# Antibody Fv variants against a DUF3109 family protein from Flavobacteriia

Target, a DUF3109 family protein from Flavobacteriia (possibly one domain of it): MLIELGDTIISSEIFTKKFVCDLNRCKGACCVLGDAGAPLTTAEAKKIQQNLAEIEPYMSEEGKMIVREKGVSYLDYENEPVTTLVNGKECAFVHFDSNQTALCAIESAYRDGKIDNLKPISCSLYPIRVRKYEQFTAVQFHEWDICSAAVECGVKCETPVYQFLKAPLIRAFGEEYFRALENIAPEIDKIK

Starting antibody Fv, heavy chain and light chain, each numbered sequentially: VH: QVQLQQSGAEVKKPGESLKISCKGSGYIFTFRYFGWVRQMPGKGLEWMGIISRGNGNTRYSPSFQGQVTISADKSISTAYMQWSSLKASDTAMYYCARLYLFSLDRPNDFGGLTITIWGQGTMVTVSS VL: DIQMTQSPSTLSASVGDRVTITCRASQSISKYLAWYQQKPGKAPKLLIYQASNLESGVPSRFSGSESGTEFTLTISSLQPDDFATYYCQQYYTSPRTFGQGTKLEIK

Co-folded model of the target and the binder:
Amino acid sequence: MLIELGDTIISSEIFTKKFVCDLNRCKGACCVLGDAGAPLTTAEAKKIQQNLAEIEPYMSEEGKMIVREKGVSYLDYENEPVTTLVNGKECAFVHFDSNQTALCAIESAYRDGKIDNLKPISCSLYPIRVRKYEQFTAVQFHEWDICSAAVECGVKCETPVYQFLKAPLIRAFGEEYFRALENIAPEIDKIK
Amino acid sequence: QVQLQQSGAEVKKPGESLKISCKGSGYIFTFRYFGWVRQMPGKGLEWMGIISRGNGNTRYSPSFQGQVTISADKSISTAYMQWSSLKASDTAMYYCARLYLFSLDRPNDFGGLTITIWGQGTMVTVSS
Amino acid sequence: DIQMTQSPSTLSASVGDRVTITCRASQSISKYLAWYQQKPGKAPKLLIYQASNLESGVPSRFSGSESGTEFTLTISSLQPDDFATYYCQQYYTSPRTFGQGTKLEIK
Repeated sequence: MLIELGDTIISSEIFTKKFVCDLNRCKGACCVLGDAGAPLTTAEAKKIQQNLAEIEPYMSEEGKMIVREKGVSYLDYENEPVTTLVNGKECAFVHFDSNQTALCAIESAYRDGKIDNLKPISCSLYPIRVRKYEQFTAVQFHEWDICSAAVECGVKCETPVYQFLKAPLIRAFGEEYFRALENIAPEIDKIK
Repeated sequence: QVQLQQSGAEVKKPGESLKISCKGSGYIFTFRYFGWVRQMPGKGLEWMGIISRGNGNTRYSPSFQGQVTISADKSISTAYMQWSSLKASDTAMYYCARLYLFSLDRPNDFGGLTITIWGQGTMVTVSS
Repeated sequence: DIQMTQSPSTLSASVGDRVTITCRASQSISKYLAWYQQKPGKAPKLLIYQASNLESGVPSRFSGSESGTEFTLTISSLQPDDFATYYCQQYYTSPRTFGQGTKLEIK
């Protein structure tokens, strides 16, 4: 079911699907197994470049080398800026901890107080995906089998994905928009 | 209950102007897409055009391009259709419609939008 | 423009009959066809969208199907409430176009 809110059209799955990220189980697989880099705004790409010196200590050697060679971003097949990939596979800003969990170097630098910018909004919103069309912005839930642990955790915690992603939704669309999502949520079950 | 309420019947003379309205209610949000359909007395349905309320973007059927103006309020679920100079051949029932997108398979250029709610109609009579 | 040709223009039937109305598109429109019902003096009502999907609240005796550019509305067992005029509409490309209508009358 699709729901119209302001400039967006929203899948009802945002309200009905349960999702809580569990890095101990998924090991950050979504950062590694994607087909392209993370979508970026022009402002995000500039900020990553400005802070690159502070991000680099958190990056893999391969990531540092490819970013120095090709830059922080490239244009994908739809001419949209995305983060640079290592050998056409993982995001150049991925690094791995001692448990082989994929982590974002940008987020790690932010958490350590080295930079003031968050990881890209597209990464923060996953599994919510946002796409702009001529007449509206689509807001959808991406079902991906590599995230089955997050779905299981969300079900156990009784946490809809829109609640789990409150902070990035507010960052992307504002507090008034999120309050509207909260008002929709009780009506979704009645619409079915 | 989600519904469209149109302005009342009009009796006009050729050359007069007219603006009719269509207001949506009963939905917890504003309506995004409005359309207009003509039905001449004893005839079938004719598509006139569509508007996206928020941005004002329109698409007219070629037969109606330049013949009428479709507009909408940016803030409330209200759409309008207006004639600058009515003709006797404009005598018809005019339905407003709410259009809805059931899937994102064809998201561009008003593609994939289906009429889900019809207004009660506004009868326009143009005679000397 | 895509032309939608409905047949028949008028159909007489009895309560309990199985009724079929056909709509042919002048070119491929994929699944982007809707069926509407209009009773005398009333606004039309959506029955079927995307060729075969039943709108909420529409009785299950209504069904839609497609084969190539031919689209069919079927009423499996006609009820008194079903005597009306039926229209198909393509919404695959602009401008949207309606069929000319099929008047379903009591025999």

Every structure and every effect described here is computed by a model, and none has been tested at the bench.

1. The first variant carries two heavy-chain mutations in the starting design, F29I and N57Q, and is expected to be a weaker binder than this parent sequence. In the parent, heavy-chain Phe29 in CDR-H1 rests against target Leu5 and Ile184, while heavy-chain Asn57 in CDR-H2 only grazes target Gln135. Neither replacement is placed with confidence. Ile lacks the aromatic ring of Phe, which may cost some of the greasy contact, but the two mutations cannot be judged separately.

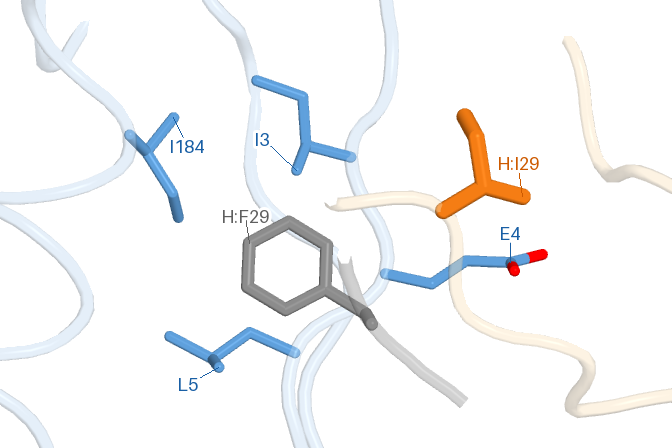
Close-up of heavy-chain F29I, laid onto the earlier design's pose, with the old side chain gray, the new one orange, and target Ile3, Glu4, Leu5 and Ile184 blue. Dashes in these pictures mark polar contacts in a single prediction; the text follows the consensus of the predictions, so the two can differ.

2. With the parent sequence still the starting design, heavy-chain F110Y is tried alone, and the prediction is a weaker binder. Phe110, in CDR-H3, lies against target Gln135; the model gives Tyr110 no reliable position. The mutation keeps the ring and adds a hydroxyl, a small change, and the contacts do not explain why it should hurt.

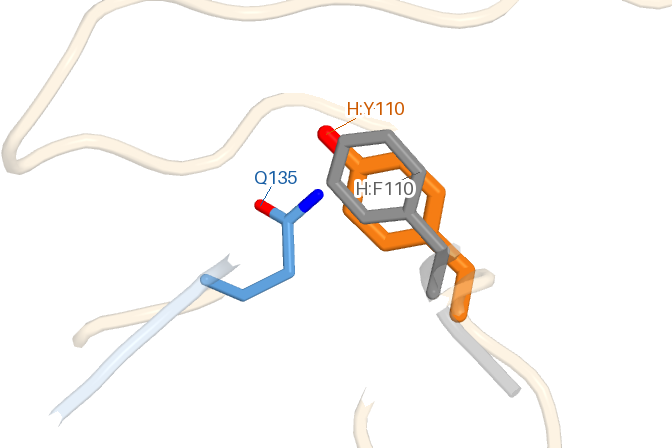
Close-up of heavy-chain F110Y with target Gln135.

3. Heavy-chain R32L, in CDR-H1, is expected to be a stronger binder, so Leu32 is carried forward. The Arg32 side chain hydrogen-bonds to the backbone of target Gly6, Thr8 and Gln135 and lies along Asp7 and Ile9. Leu32 gives up those bonds. Instead it packs against target Glu4, Ile9 and Phe136, and its backbone hydrogen-bonds to Glu4. A likely reason is that a nonpolar side chain suits Ile9 and Phe136 better than a charged one. Nearby, heavy-chain Arg53 gains a hydrogen bond to the backbone of target Gly6.

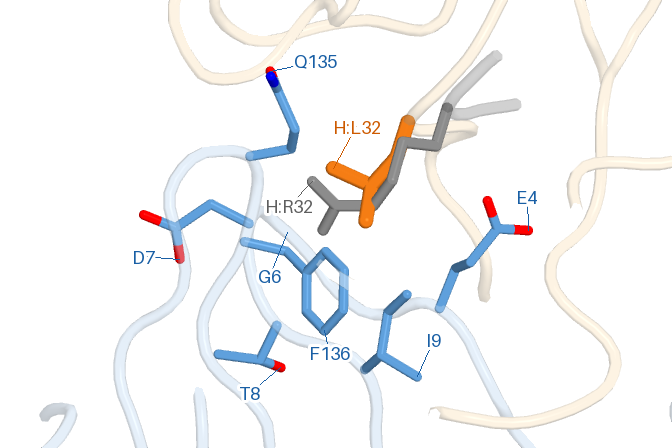
Close-up of heavy-chain R32L with target Glu4, Gly6, Asp7, Thr8, Ile9, Gln135 and Phe136.

4. Two CDR-H3 mutations, heavy-chain L101I and N108W, are added to the parent sequence, which now has Leu32; together they are predicted to give a weaker binder. Ile101 keeps the contact with target Phe136 and adds Ile9. Position 108 changes more: Asn108 touches target Tyr133 and Glu134 and hydrogen-bonds to the Glu134 backbone, whereas Trp108 only skims Gln135. Losing that polar contact may matter, since the Trp side chain is bulky and mostly nonpolar, but no variant separates the pair.

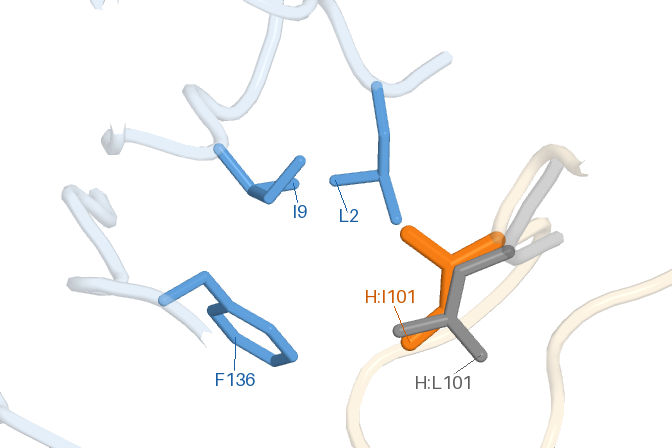
Close-up of heavy-chain L101I with target Leu2, Ile9 and Phe136.

5. Heavy-chain Y33Q, also in CDR-H1, is expected to be a much weaker binder than the parent sequence. Tyr33 lays its ring against target Gln135, and the model finds no dependable placement for Gln33. The plainest inference is that this position needs an aromatic ring, which Gln does not have.

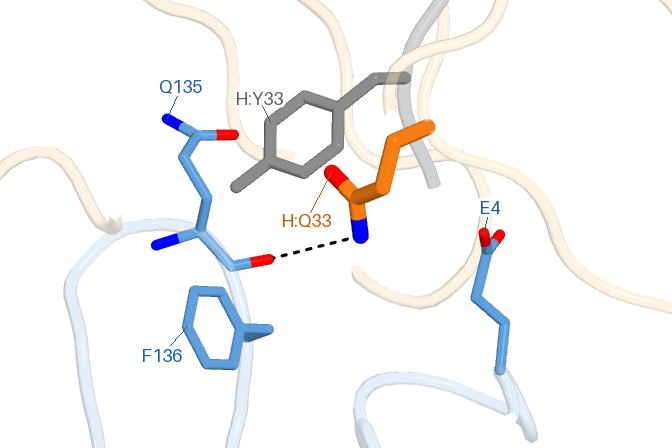
Close-up of heavy-chain Y33Q with target Glu4, Gln135 and Phe136.

6. For heavy-chain L104F, the prediction is a binder about as strong as the parent sequence, which stays unchanged. Leu104 in CDR-H3 sits among target Leu2, Phe136 and Gln140. Phe104 keeps all three and reaches Ile9 and Ala138 as well. Both side chains are nonpolar, which probably explains why either is accepted; the extra contacts bring no predicted gain.

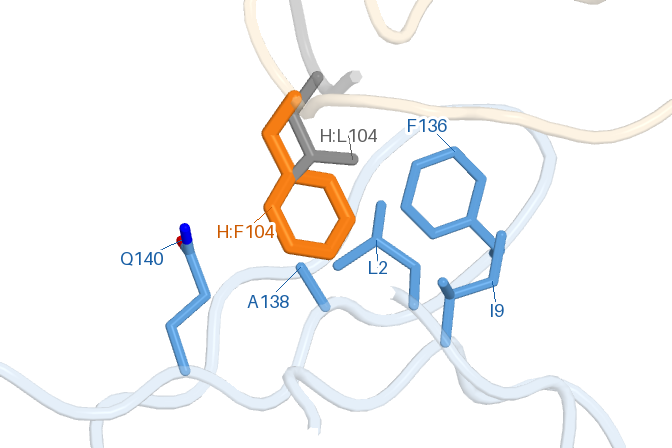
Close-up of heavy-chain L104F with target Leu2, Ile9, Phe136, Ala138 and Gln140.

7. Heavy-chain N55F and F110E are introduced together, and the result is expected to be a much weaker binder. In the parent sequence, the Asn55 side chain in CDR-H2 hydrogen-bonds to the backbone of target Glu134 and to Gln135, while Phe110 packs against Gln135. Neither new side chain has a trustworthy position. Phe cannot replace the side-chain hydrogen bonds of Asn, which may be part of the loss, though how much belongs to each mutation is unknown.

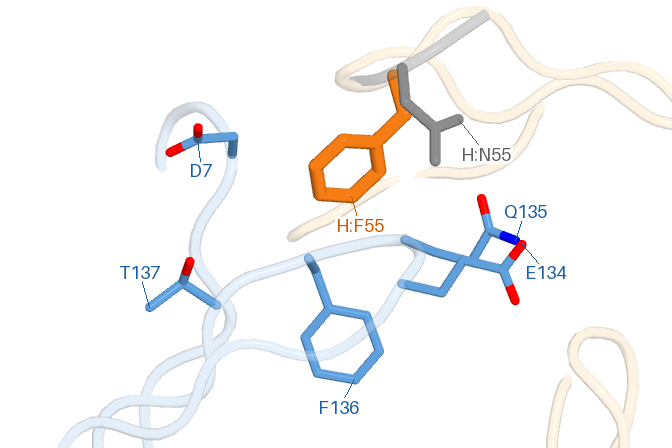
Close-up of heavy-chain N55F, laid onto the earlier design's pose, with target Asp7, Glu134, Gln135, Phe136 and Thr137.

8. Heavy-chain F31H, in CDR-H1, is predicted to be a weaker binder than the parent sequence. Its own contact hardly explains this, because Phe31 and His31 alike make only marginal contact with target Glu4. Elsewhere the changes are mixed. Heavy-chain Arg53 loses its bond to the Gly6 backbone and Asn108 loses its packing on Tyr133 and Glu134, while Asn57 gains a hydrogen bond to Gln135 and Leu101 gains contact with Ile9.

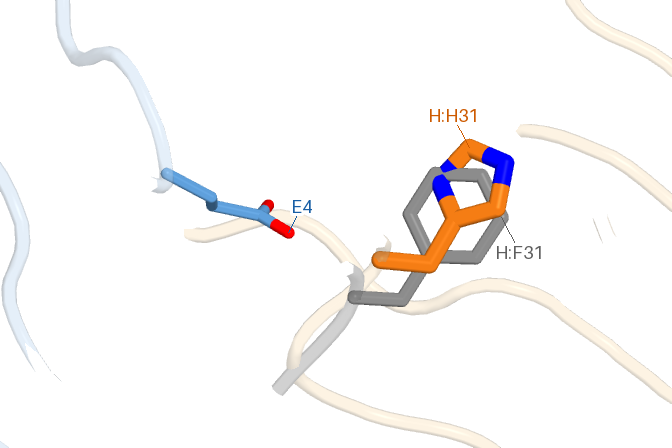
Close-up of heavy-chain F31H with target Glu4.

9. The next variant pairs heavy-chain L32H with Y100W, and it is expected to be a much weaker binder. Leu32 packs on target Glu4, Ile9 and Phe136 and hydrogen-bonds through its backbone to Glu4; Tyr100, in CDR-H3, packs on Leu2 and hydrogen-bonds to its backbone. The model is unsure where either new side chain goes. His is more polar than Leu and so perhaps less at home beside Ile9 and Phe136, but the share owed to Trp100 stays open.

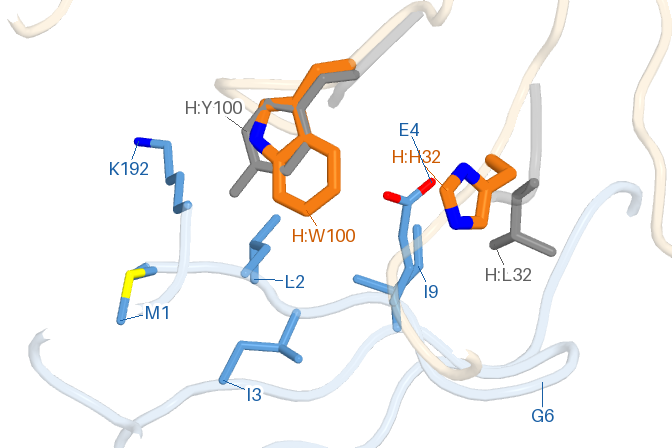
Close-up of heavy-chain L32H and Y100W, laid onto the earlier design's pose, with target Met1, Leu2, Ile3, Glu4, Gly6, Ile9 and Lys192.

10. Heavy-chain Y100D changes position 100 by itself, and a much weaker binder is predicted. Tyr100 offers both a ring against target Leu2 and a side-chain hydrogen bond to the Leu2 backbone. No confident placement emerges for Asp100. A small, negatively charged side chain is probably a poor partner for the greasy Leu2.

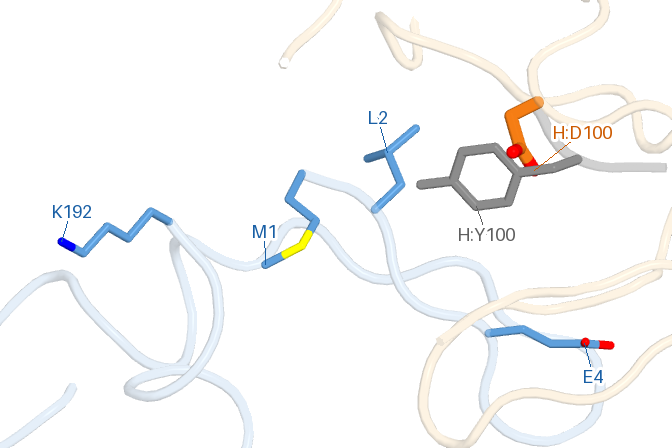
Close-up of heavy-chain Y100D with target Met1, Leu2, Glu4 and Lys192.

11. Heavy-chain F29Y and L32Y together are expected to make a weaker binder than the parent sequence. Phe29, modelled here against target Ile3 and Ile191, becomes a Tyr29 that packs on Leu5 and Ile184 and forms a backbone-to-backbone hydrogen bond with Glu4. Tyr32, by contrast, holds no steady contact, so the packing of Leu32 on Glu4, Ile9 and Phe136 is gone. The whole pose also shifts. Tyr is larger and more polar than Leu, which may suit position 32 badly, but the mutations are not separated.

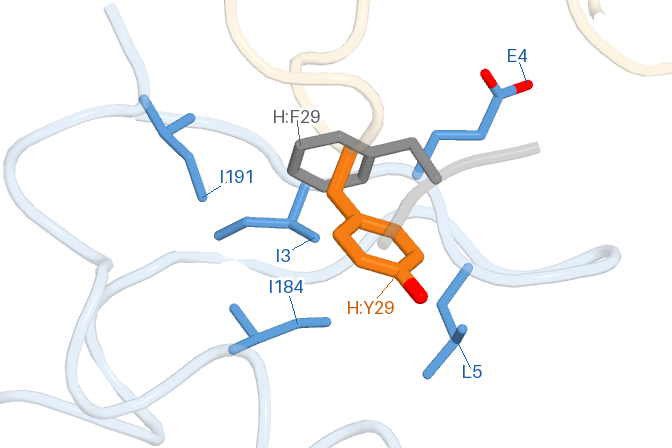
Close-up of heavy-chain F29Y with target Ile3, Glu4, Leu5, Ile184 and Ile191.

12. Heavy-chain Y33F is expected to be a stronger binder, and Phe33 joins Leu32 in the parent sequence. Tyr33 packs on target Gln135; Phe33 keeps that contact and adds Phe136. Removing the hydroxyl leaves a less polar ring, which plausibly suits Phe136. Other changes accompany it: heavy-chain Asn57 hydrogen-bonds to Gln135, Leu101 reaches Ile9, and the Asp109 backbone hydrogen-bonds to Glu134, while Asn108 loses Tyr133.

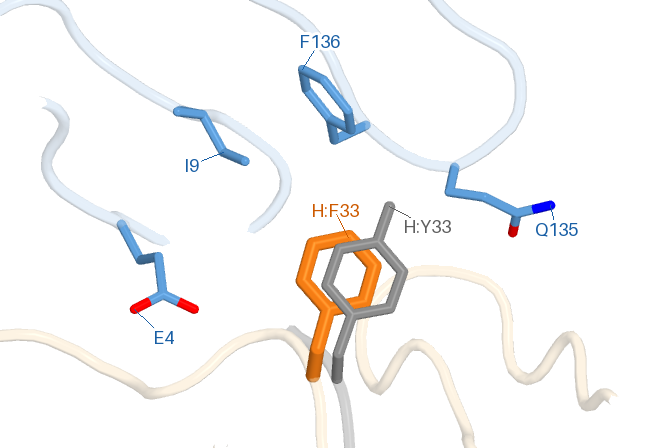
Close-up of heavy-chain Y33F with target Glu4, Ile9, Gln135 and Phe136.

13. Heavy-chain I28M, in CDR-H1, and P107L, in CDR-H3, are combined, with a much weaker binder predicted. Ile28 packs on target Ile184 and Glu187, but Met28 moves to Asn183. Leu107 keeps the contacts of Pro107 with Tyr133 and Phe136. Even so, the neighbouring Asn108 and Asp109 both lose their hydrogen bonds to Glu134. Replacing the rigid Pro may loosen this loop, though the pairing leaves that unproven.

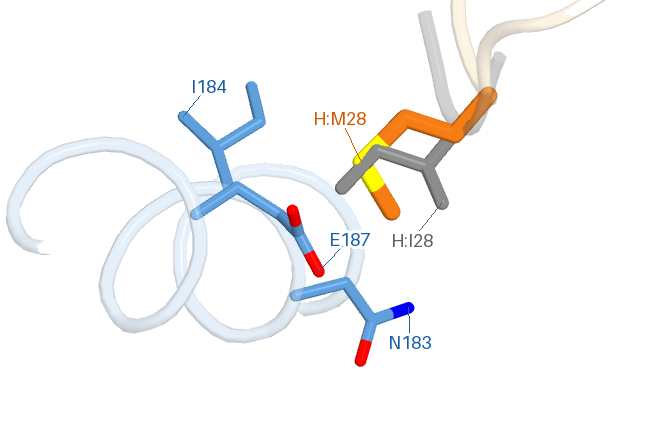
Close-up of heavy-chain I28M with target Asn183, Ile184 and Glu187.

14. Heavy-chain S52Q, in CDR-H2, is predicted to be a much weaker binder than the parent sequence. The short Ser52 side chain hydrogen-bonds to the backbone of target Gln135, and Gln52 has no settled position. Gln is polar too, so its greater size is the likelier problem.

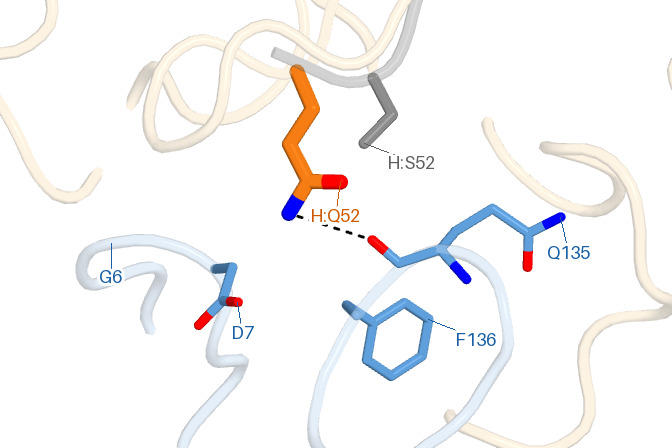
Close-up of heavy-chain S52Q with target Gly6, Asp7, Gln135 and Phe136.

15. Two CDR-H3 mutations, heavy-chain R106Y and F110Y, come together in a variant expected to be a stronger binder, and both are carried forward. Arg106 has no steady contact, whereas Tyr106 packs on target Tyr133 and Phe136 and hydrogen-bonds to Gln135. Tyr110 keeps the packing of Phe110 on Gln135. The new aromatic contacts at 106 are a plausible source of the gain, but R106Y is not tested alone. Heavy-chain Asn55 and Asn57 lose their hydrogen bonds to Gln135.

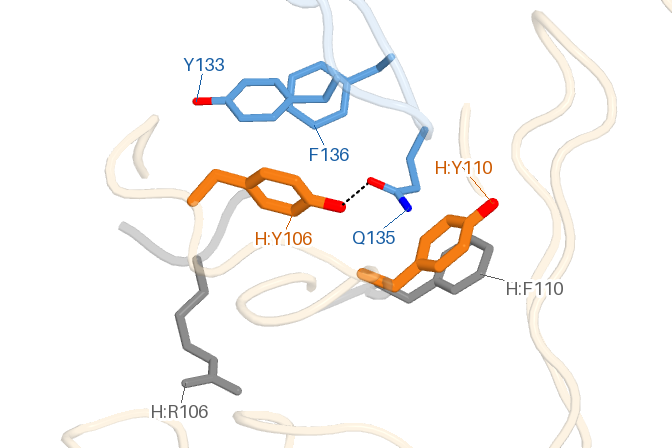
Close-up of heavy-chain R106Y and F110Y with target Tyr133, Gln135 and Phe136.

This last variant is the best design overall, with heavy-chain R32L, Y33F, R106Y and F110Y, and it is predicted to be a much stronger binder than the starting design.

Final antibody Fv, heavy chain and light chain: VH: QVQLQQSGAEVKKPGESLKISCKGSGYIFTFLFFGWVRQMPGKGLEWMGIISRGNGNTRYSPSFQGQVTISADKSISTAYMQWSSLKASDTAMYYCARLYLFSLDYPNDYGGLTITIWGQGTMVTVSS VL: DIQMTQSPSTLSASVGDRVTITCRASQSISKYLAWYQQKPGKAPKLLIYQASNLESGVPSRFSGSESGTEFTLTISSLQPDDFATYYCQQYYTSPRTFGQGTKLEIK

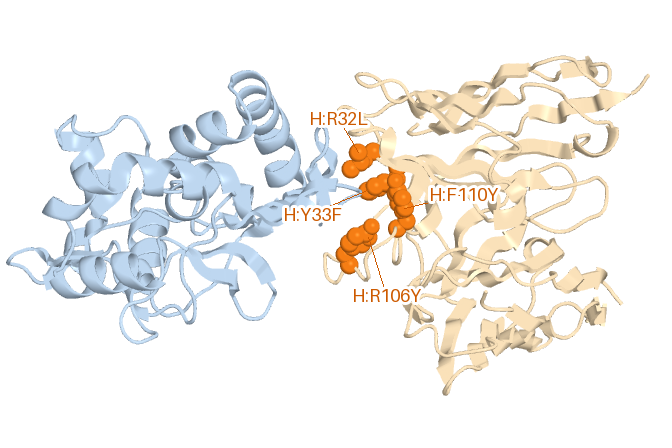
The whole final complex, with the target pale blue, the binder pale orange, and the side chains that differ from the start shown as orange spheres.

What this target appears to want is a heavy-chain surface that is mostly greasy and aromatic, with a few well-placed polar groups. The predictions favor Leu at heavy-chain position 32, facing target Ile9; Arg scores lower there, and His and Tyr appear only in weaker pairs. Position 33 calls for an aromatic ring, with Phe preferred to Tyr and Gln strongly disfavored. At position 104, Leu and Phe serve about equally well against Leu2 and Phe136.

Tyr100 should stay, since it combines packing with a hydrogen bond at Leu2, and Asp there is strongly disfavored. Ser52 should stay small. Asn55 is best kept for its hydrogen bonding at the Glu134 and Gln135 edge, although its replacement was tried only alongside another mutation. Tyr106 looks useful beside Tyr133 and Phe136, with the same reservation. Tyr110 is acceptable alongside Tyr106 but not alone with Arg106, so these two positions are best considered together. Phe29, Ile28 and Pro107 are safest left alone, as their changes come only in weaker pairs. Heavy-chain Arg98 forms a salt bridge with target Glu4 and was never varied, so keeping it is simply the cautious choice.